Designing a minibinder for the pyocin activator protein PrtN

The starting design is a 76-residue helical minibinder, and the prediction cannot place it reliably on its target, the pyocin activator protein PrtN from Burkholderiaceae. All structures and outcomes here are computed, and none is confirmed by experiment.

Target: MKSLDQLTKELCNQYGDFMKTTEVAIRLRSHPNTVKKIPESELPRRRRLGRGGCVFLTESVARYIVDHHYPHVSSTDNRLVSAVLIGSPTPLGDTTAERLRAVGKDAAKLLLQLSREYKSLPFEGDLALHKLGVDRDRGEQQLQSLTDNALLDVDVLGFFTIKPETRKDLNDANGGWL

Starting design: SNEAEELLDATIDAMEEKLGGNLTDEQFKFYKKQYEKLAKKGDVEKLQDMLEFLEDFDPDDEDDFRLFFFFQNAPQ

Modelled complex:
Amino acid sequence: MKSLDQLTKELCNQYGDFMKTTEVAIRLRSHPNTVKKIPESELPRRRRLGRGGCVFLTESVARYIVDHHYPHVSSTDNRLVSAVLIGSPTPLGDTTAERLRAVGKDAAKLLLQLSREYKSLPFEGDLALHKLGVDRDRGEQQLQSLTDNALLDVDVLGFFTIKPETRKDLNDANGGWL
Amino acid sequence: SNEAEELLDATIDAMEEKLGGNLTDEQFKFYKKQYEKLAKKGDVEKLQDMLEFLEDFDPDDEDDFRLFFFFQNAPQ
């Protein structure tokens, strides 16, 4: 079992002094909503003004992990994260426009549908494809292509999120159409 | 180059065919000028990409329009 000091140092080296809810969720192998439901007495947090998010002191996260005997989870050790690591090719382009050209029109249209439906929230691939009425086999290939071209992130649990810079570029160019 | 000029002509023709009923004369002129700048720079790859997008463009699909305007307005 890693000591509290060792785990604190490791997490601080990776995330700094504060962790976002999604980063905590990765380390706990939990959904971000589950992390938000952990009592503040067990896992202290601060709400950021004007943003609606929470930040967690990294040292407190390390203490929570040690106290609750969570199995160690590195983002690189989890098999659910392997889809990102295995499917992460060399970056193709620097801009959102270059990346969207690389994935093709159908995948780009899927990304627009995902952006409207989920905005900045995490989503499960198969459930999202079902909700949007997209063919499962084709949609899985499109999600992989979007991930390979750095338009989506996938977490250790297999949840997808649209990269914030991608959403910003889409909304800026469309005048808030999305 | 000669290749870029051929792609320019094809891209302008495809835009007129697919979007001509949906663009004002001012919009068409503006986008035509953008493609002319690409051709002057010899950017064959970007012209080819736009031509392929326009050839498959569906004027009844709102998301095709959203992608078109994204590619015109976003940083390149």

Mutations are always in the binder. Each mutant is compared with the parent sequence, the best design up to that point.

Q: Binder D56, in helix 3, and Q76, at the C-terminus, have no reliable contacts. How would D56Y with Q76A change the predicted interaction?

A: It would weaken it. The mutant has no settled position either, so contacts cannot explain the loss.

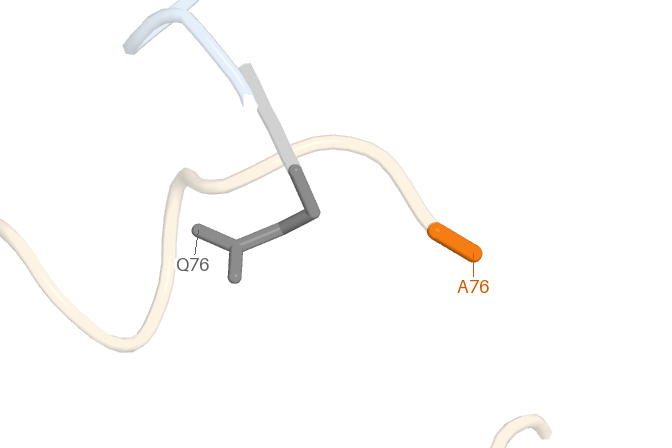
Q76A, with no target residue near enough to draw; close-ups show the old side chain in gray, the new one in orange and target residues in blue. The close-ups each come from a single predicted structure, whose polar contacts are dashed; only those that persist from model to model count as bonds in the text.

Q: Binder R66, in helix 4, and A74, in the tail, have no known partners. True or false: R66Y with A74S is predicted to favor binding.

A: False; it is predicted to disfavor binding. Placement stays uncertain, and neither mutation can be singled out.

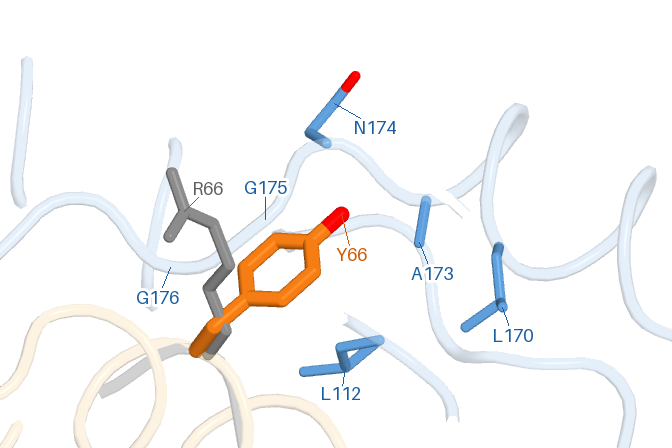
R66Y with target L112, L170, A173 and N174.

Q: Is R66Y alone, replacing that same unplaced arginine, predicted to make a better binder?

A: No, a poorer one. In this background, trading the charge for an aromatic ring yields no dependable docking.

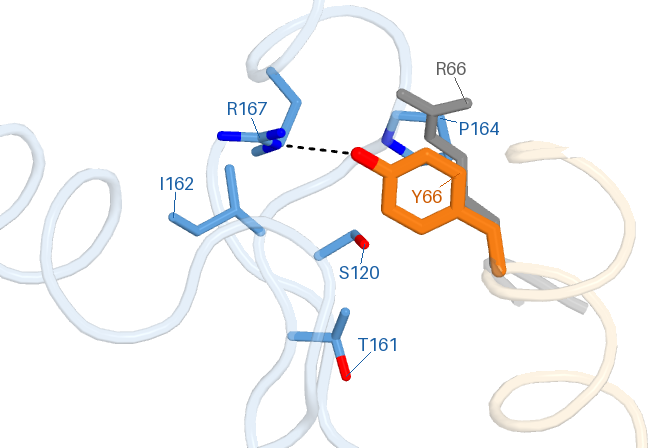
R66Y with target S120, T161, I162, P164 and R167.

Q: Binder loop residues D58 and P75 also lack defined contacts. Does the D58E, P75L mutant outperform the parent sequence in predicted binding?

A: No, it underperforms. A longer acid and a leucine in place of proline leave the placement unresolved and the cause unknown.

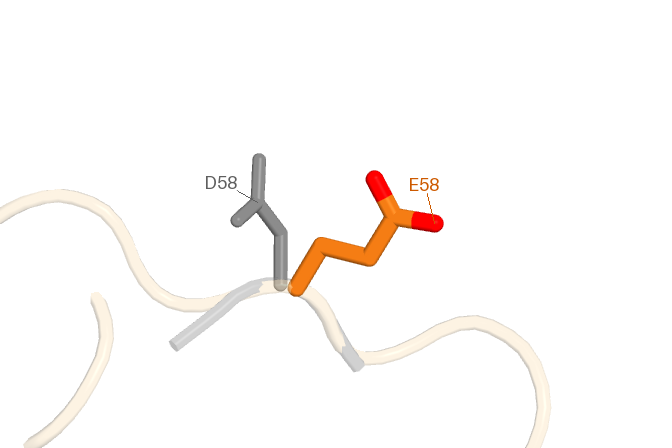
D58E, with no target residue within drawing range.

Q: Binder D49, in helix 3, has no established partner. Would D49H be expected to mature affinity?

A: Yes, predicted affinity rises, and this mutant becomes the parent sequence. The binder now docks convincingly, with H49 against target R101. A largely neutral ring can lie along an arginine side chain, which may help fix the orientation.

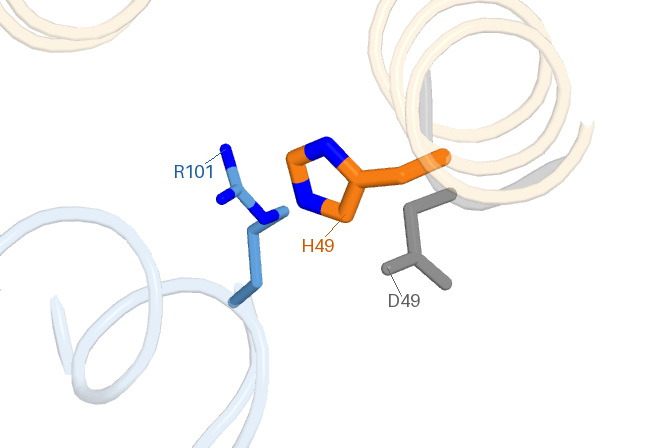
D49H with target R101.

Q: Binder K46, in helix 3, rests against target R101, while binder R66 touches target N174 and lies near target R116. Does K46I with R66Y compromise predicted binding?

A: No, it is an improvement, and both mutations are kept. The binder shifts, and I46 only grazes R101. Y66 nestles against target L112, L170, N174 and L178 and hydrogen-bonds to the L170 backbone. The pair probably helps by removing two repulsions between positive charges and covering a hydrophobic patch. Since R66Y hurt earlier, its effect seems to depend on the rest of the sequence.

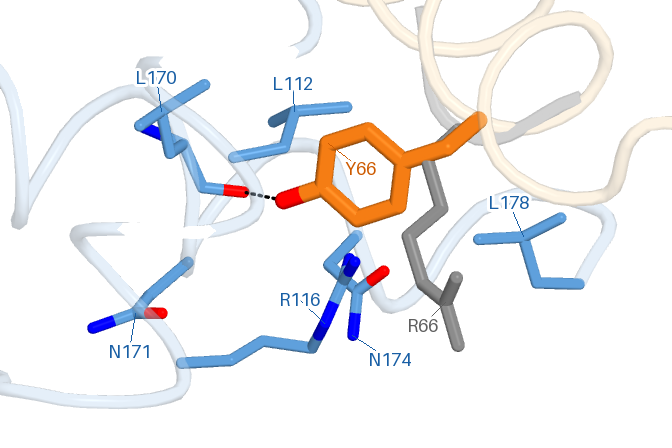
R66Y with target L112, R116, L170, N174 and L178.

Q: Binder E45, in helix 3, makes no lasting contact with the target. How would E45K change the modelled interaction?

A: It likely wouldn't, and the parent sequence stays. The binder moves, but K45 finds no partner either, which may be why reversing the charge matters so little.

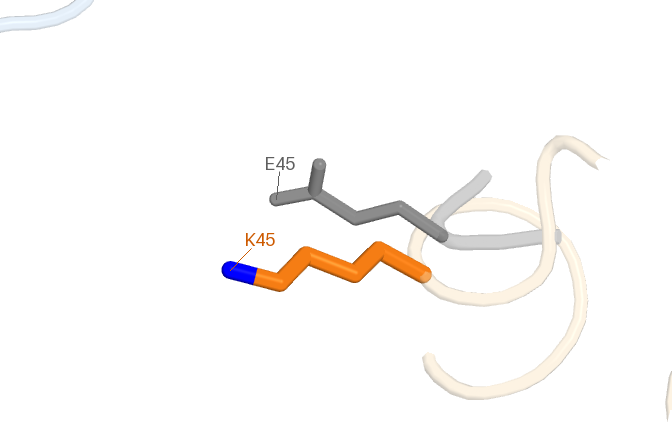
E45K, with no target residue close by.

Q: In helix 4, binder F69 has no consistent contact, and N73 lies against target A173. True or false: F69Y with N73L is predicted to favor binding.

A: False; predicted binding falls sharply, and reliable docking is lost. Leucine lacks asparagine's polar amide, which might matter here, but this pair cannot separate that from the effect of the tyrosine.

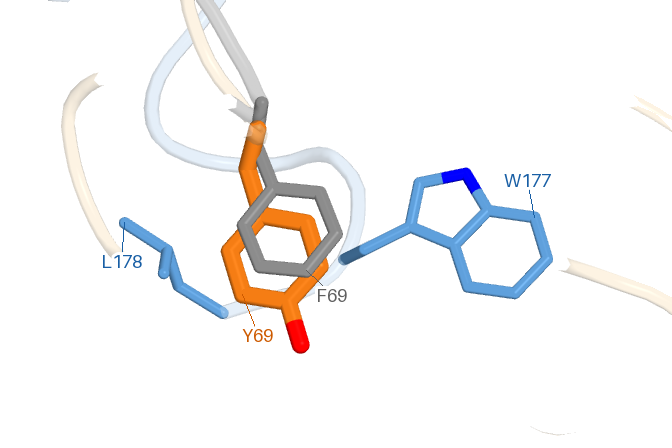
F69Y with target W177 and L178.

Q: Binder Y31, in helix 2, has no regular target partner, and H49 leans on target R101. Is the Y31M, H49D mutant predicted to be a better binder?

A: No, it is poorer. The binder repositions, M31 stays out of contact, and D49 both touches R101 and forms a salt bridge with it. An attractive charge pair therefore need not improve the whole interface. The result fits the earlier preference for histidine, though Y31M may contribute.

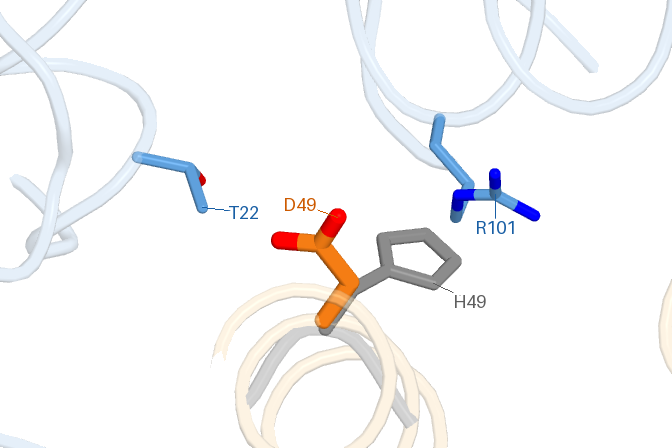
H49D with target T22 and R101.

Q: Binder F53, in helix 3, packs against target K105, while F69 has no stable partner. Does the F53E, F69Y mutant outperform the parent sequence in predicted binding?

A: No, it underperforms. E53 hardly reaches K105, and Y69 gains nothing. As the binder shifts, its D56 loses a salt bridge to K105 and its D64 stops packing there. The phenylalanine may brace the lysine's hydrocarbon stem for those acids, although F69Y could share the blame.

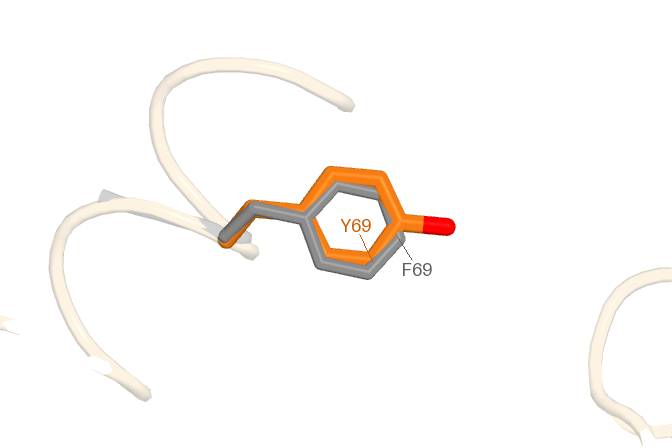
F69Y, with no target residue near enough to show.

Q: Binder Y66 contacts target L112, L170, N174 and L178 and hydrogen-bonds to the L170 backbone. Would Y66L be expected to mature affinity?

A: No, predicted affinity stays about flat, so tyrosine remains. L66 keeps only L112 and N174, while a shift presses binder I46 against target R101. That gain may offset the losses, and the tyrosine's hydrogen bond appears dispensable.

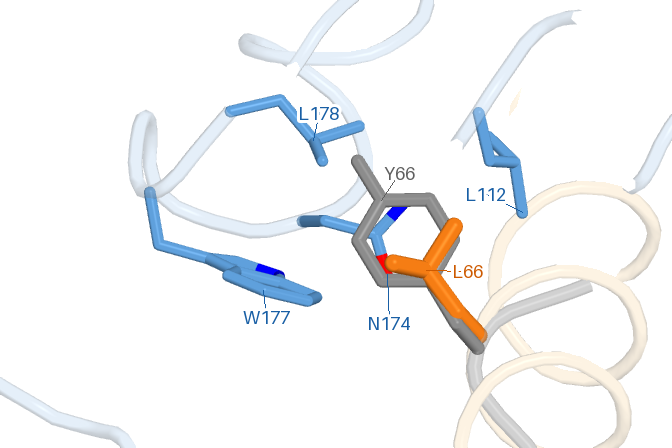
Y66L with target L112, N174, W177 and L178.

Q: Binder N73 sits against target A173. Does N73F compromise predicted binding?

A: Yes, severely, and the binder no longer has a dependable position. This time the mutation acts alone. Together with the N73L result, it suggests that this spot suits a small polar side chain better than a bulky hydrophobic one.

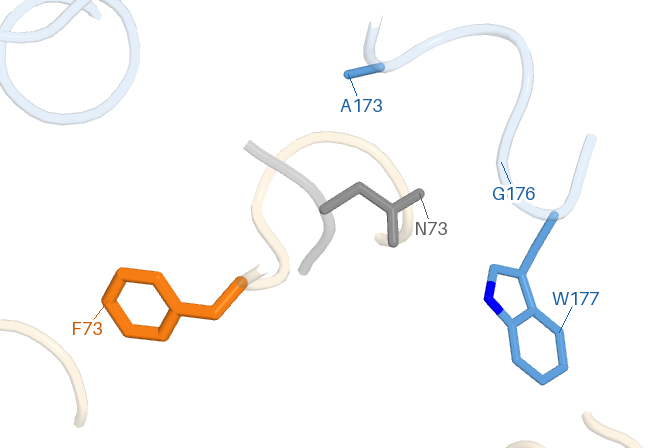
N73F with target A173, G176 and W177.

Q: Binder G21, in helix 1, and F30, in helix 2, make no persistent target contacts. How would G21K with F30K change the predicted interaction?

A: It would strengthen it, and both mutations join the parent sequence. Neither lysine engages the target, but the binder adjusts so that its I46 packs against target R101. The benefit seems indirect, perhaps through the arrangement of the helices.

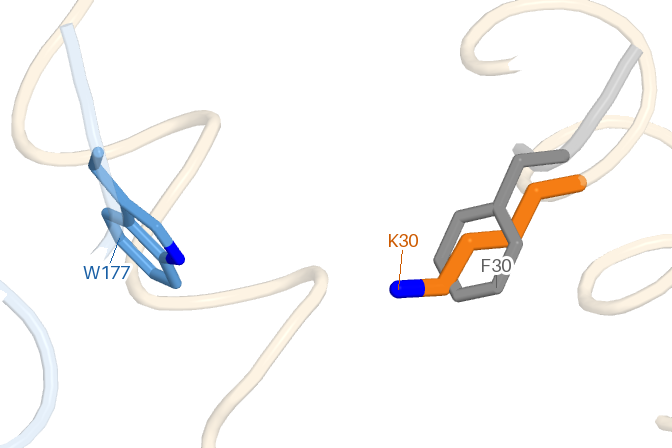
F30K with target W177.

Q: Binder F71, in helix 4, contacts target A97, L100 and R101. Binder Q76 hydrogen-bonds to target T95 and R101 through its backbone and makes a further hydrogen bond to R101. True or false: F71W with Q76M is predicted to favor binding.

A: False; predicted binding is much worse. W71 keeps the same neighbors and adds a hydrogen bond to the A97 backbone, but M76 merely brushes T95 and R101. Losing the tail's polar anchor is a plausible cause, though the larger ring may also be a burden.

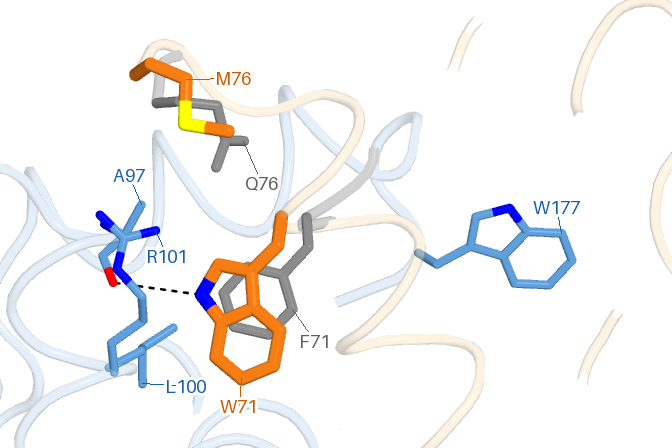
F71W and Q76M with target A97, L100, R101 and W177.

Q: Neither binder D60, in the loop before helix 4, nor F69 holds a steady contact. Is the D60G, F69N mutant predicted to be a better binder?

A: Yes, and it becomes the parent sequence. G60 stays clear of the target, while N69 lightly touches target A173 and N174. Such faint contacts explain little. Glycine may ease the turn, or a smaller polar residue may suit the interface rim.

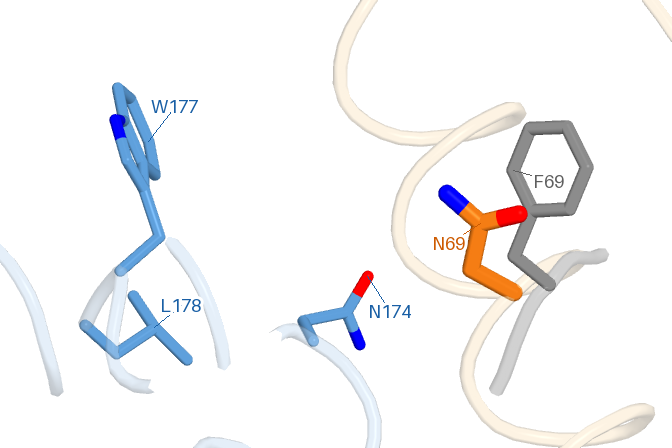
F69N with target N174, W177 and L178.

Q: Binder Q34, in helix 2, has no sustained target contact. Does Q34K outperform the parent sequence in predicted binding?

A: No, it is on par and is not kept. K34 also stays off the target, so its charge presumably has nothing to act on.

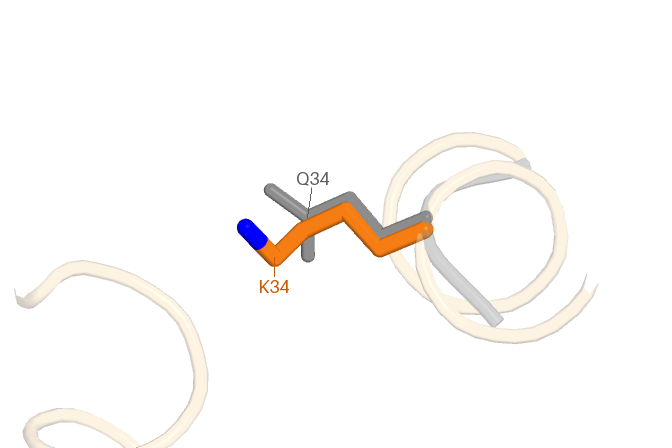
Q34K, with no target residue in range.

Q: Binder E17, in helix 1, and Q72, in helix 4, have no steady partners. Would E17K with Q72M be expected to mature affinity?

A: No, predicted affinity is about level, and the parent sequence stands. Neither new side chain engages the target. Binder N73 loses a hydrogen bond to the backbone of target A173 at no evident cost.

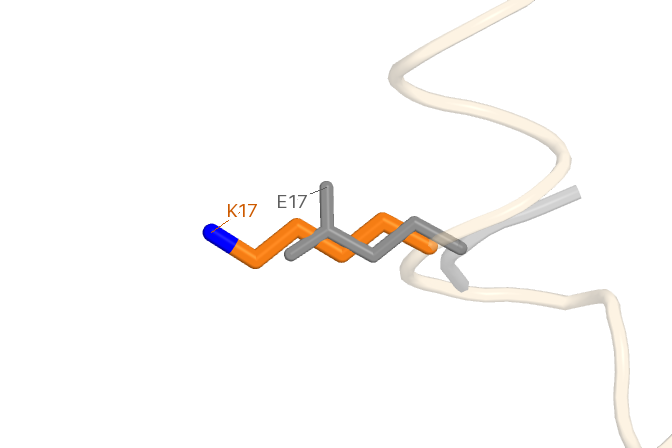
E17K, with no target residue nearby.

The best design overall carries G21K, F30K, K46I, D49H, D60G, R66Y and F69N. It docks confidently and is predicted to bind far better than the starting design.

Final design: SNEAEELLDATIDAMEEKLGKNLTDEQFKKYKKQYEKLAKKGDVEILQHMLEFLEDFDPGDEDDFYLFNFFQNAPQ

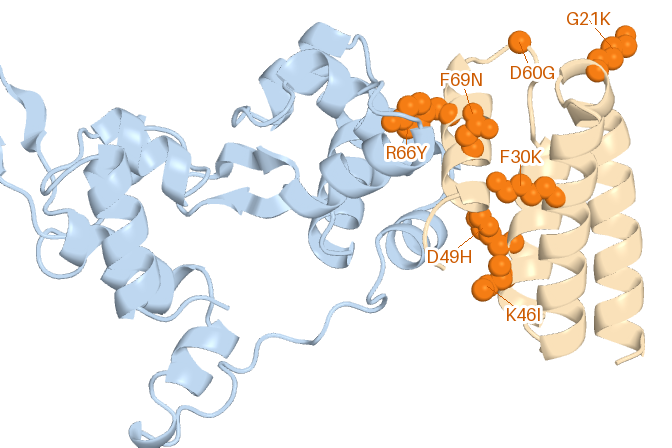
The final complex, with the target in pale blue, the binder in pale orange and side chains that differ from the start as orange spheres.

The predictions favor a binder whose helix 4 lays hydrophobic side chains across the target's helices. Binder F70 covers target T96, A97, L100, D169, L170 and A173, F71 meets A97, L100 and R101, and L67 meets A108 and L112. Binder Y66 fills the patch around target L112, L170, N174, W177 and L178, where leucine does about as well.

Along the target's positive residues, the models favor packing paired with acids. Binder I46 and H49 lie against target R101, and F53 against K105. Binder D56 and D64 form salt bridges with target K105, D61 and D64 with K109, and D63 with R116. At the binder's end, polar N73 hydrogen-bonds to the backbone of target A173, and Q76 to target T95 and R101.

Above all, the predictions argue against a bulky hydrophobic residue at binder position 73, and against F71W combined with Q76M. Less firmly, since those mutations came in pairs, they discourage positive charges facing target R101 and R116, acids in place of binder H49 or F53, and tyrosine at binder position 69.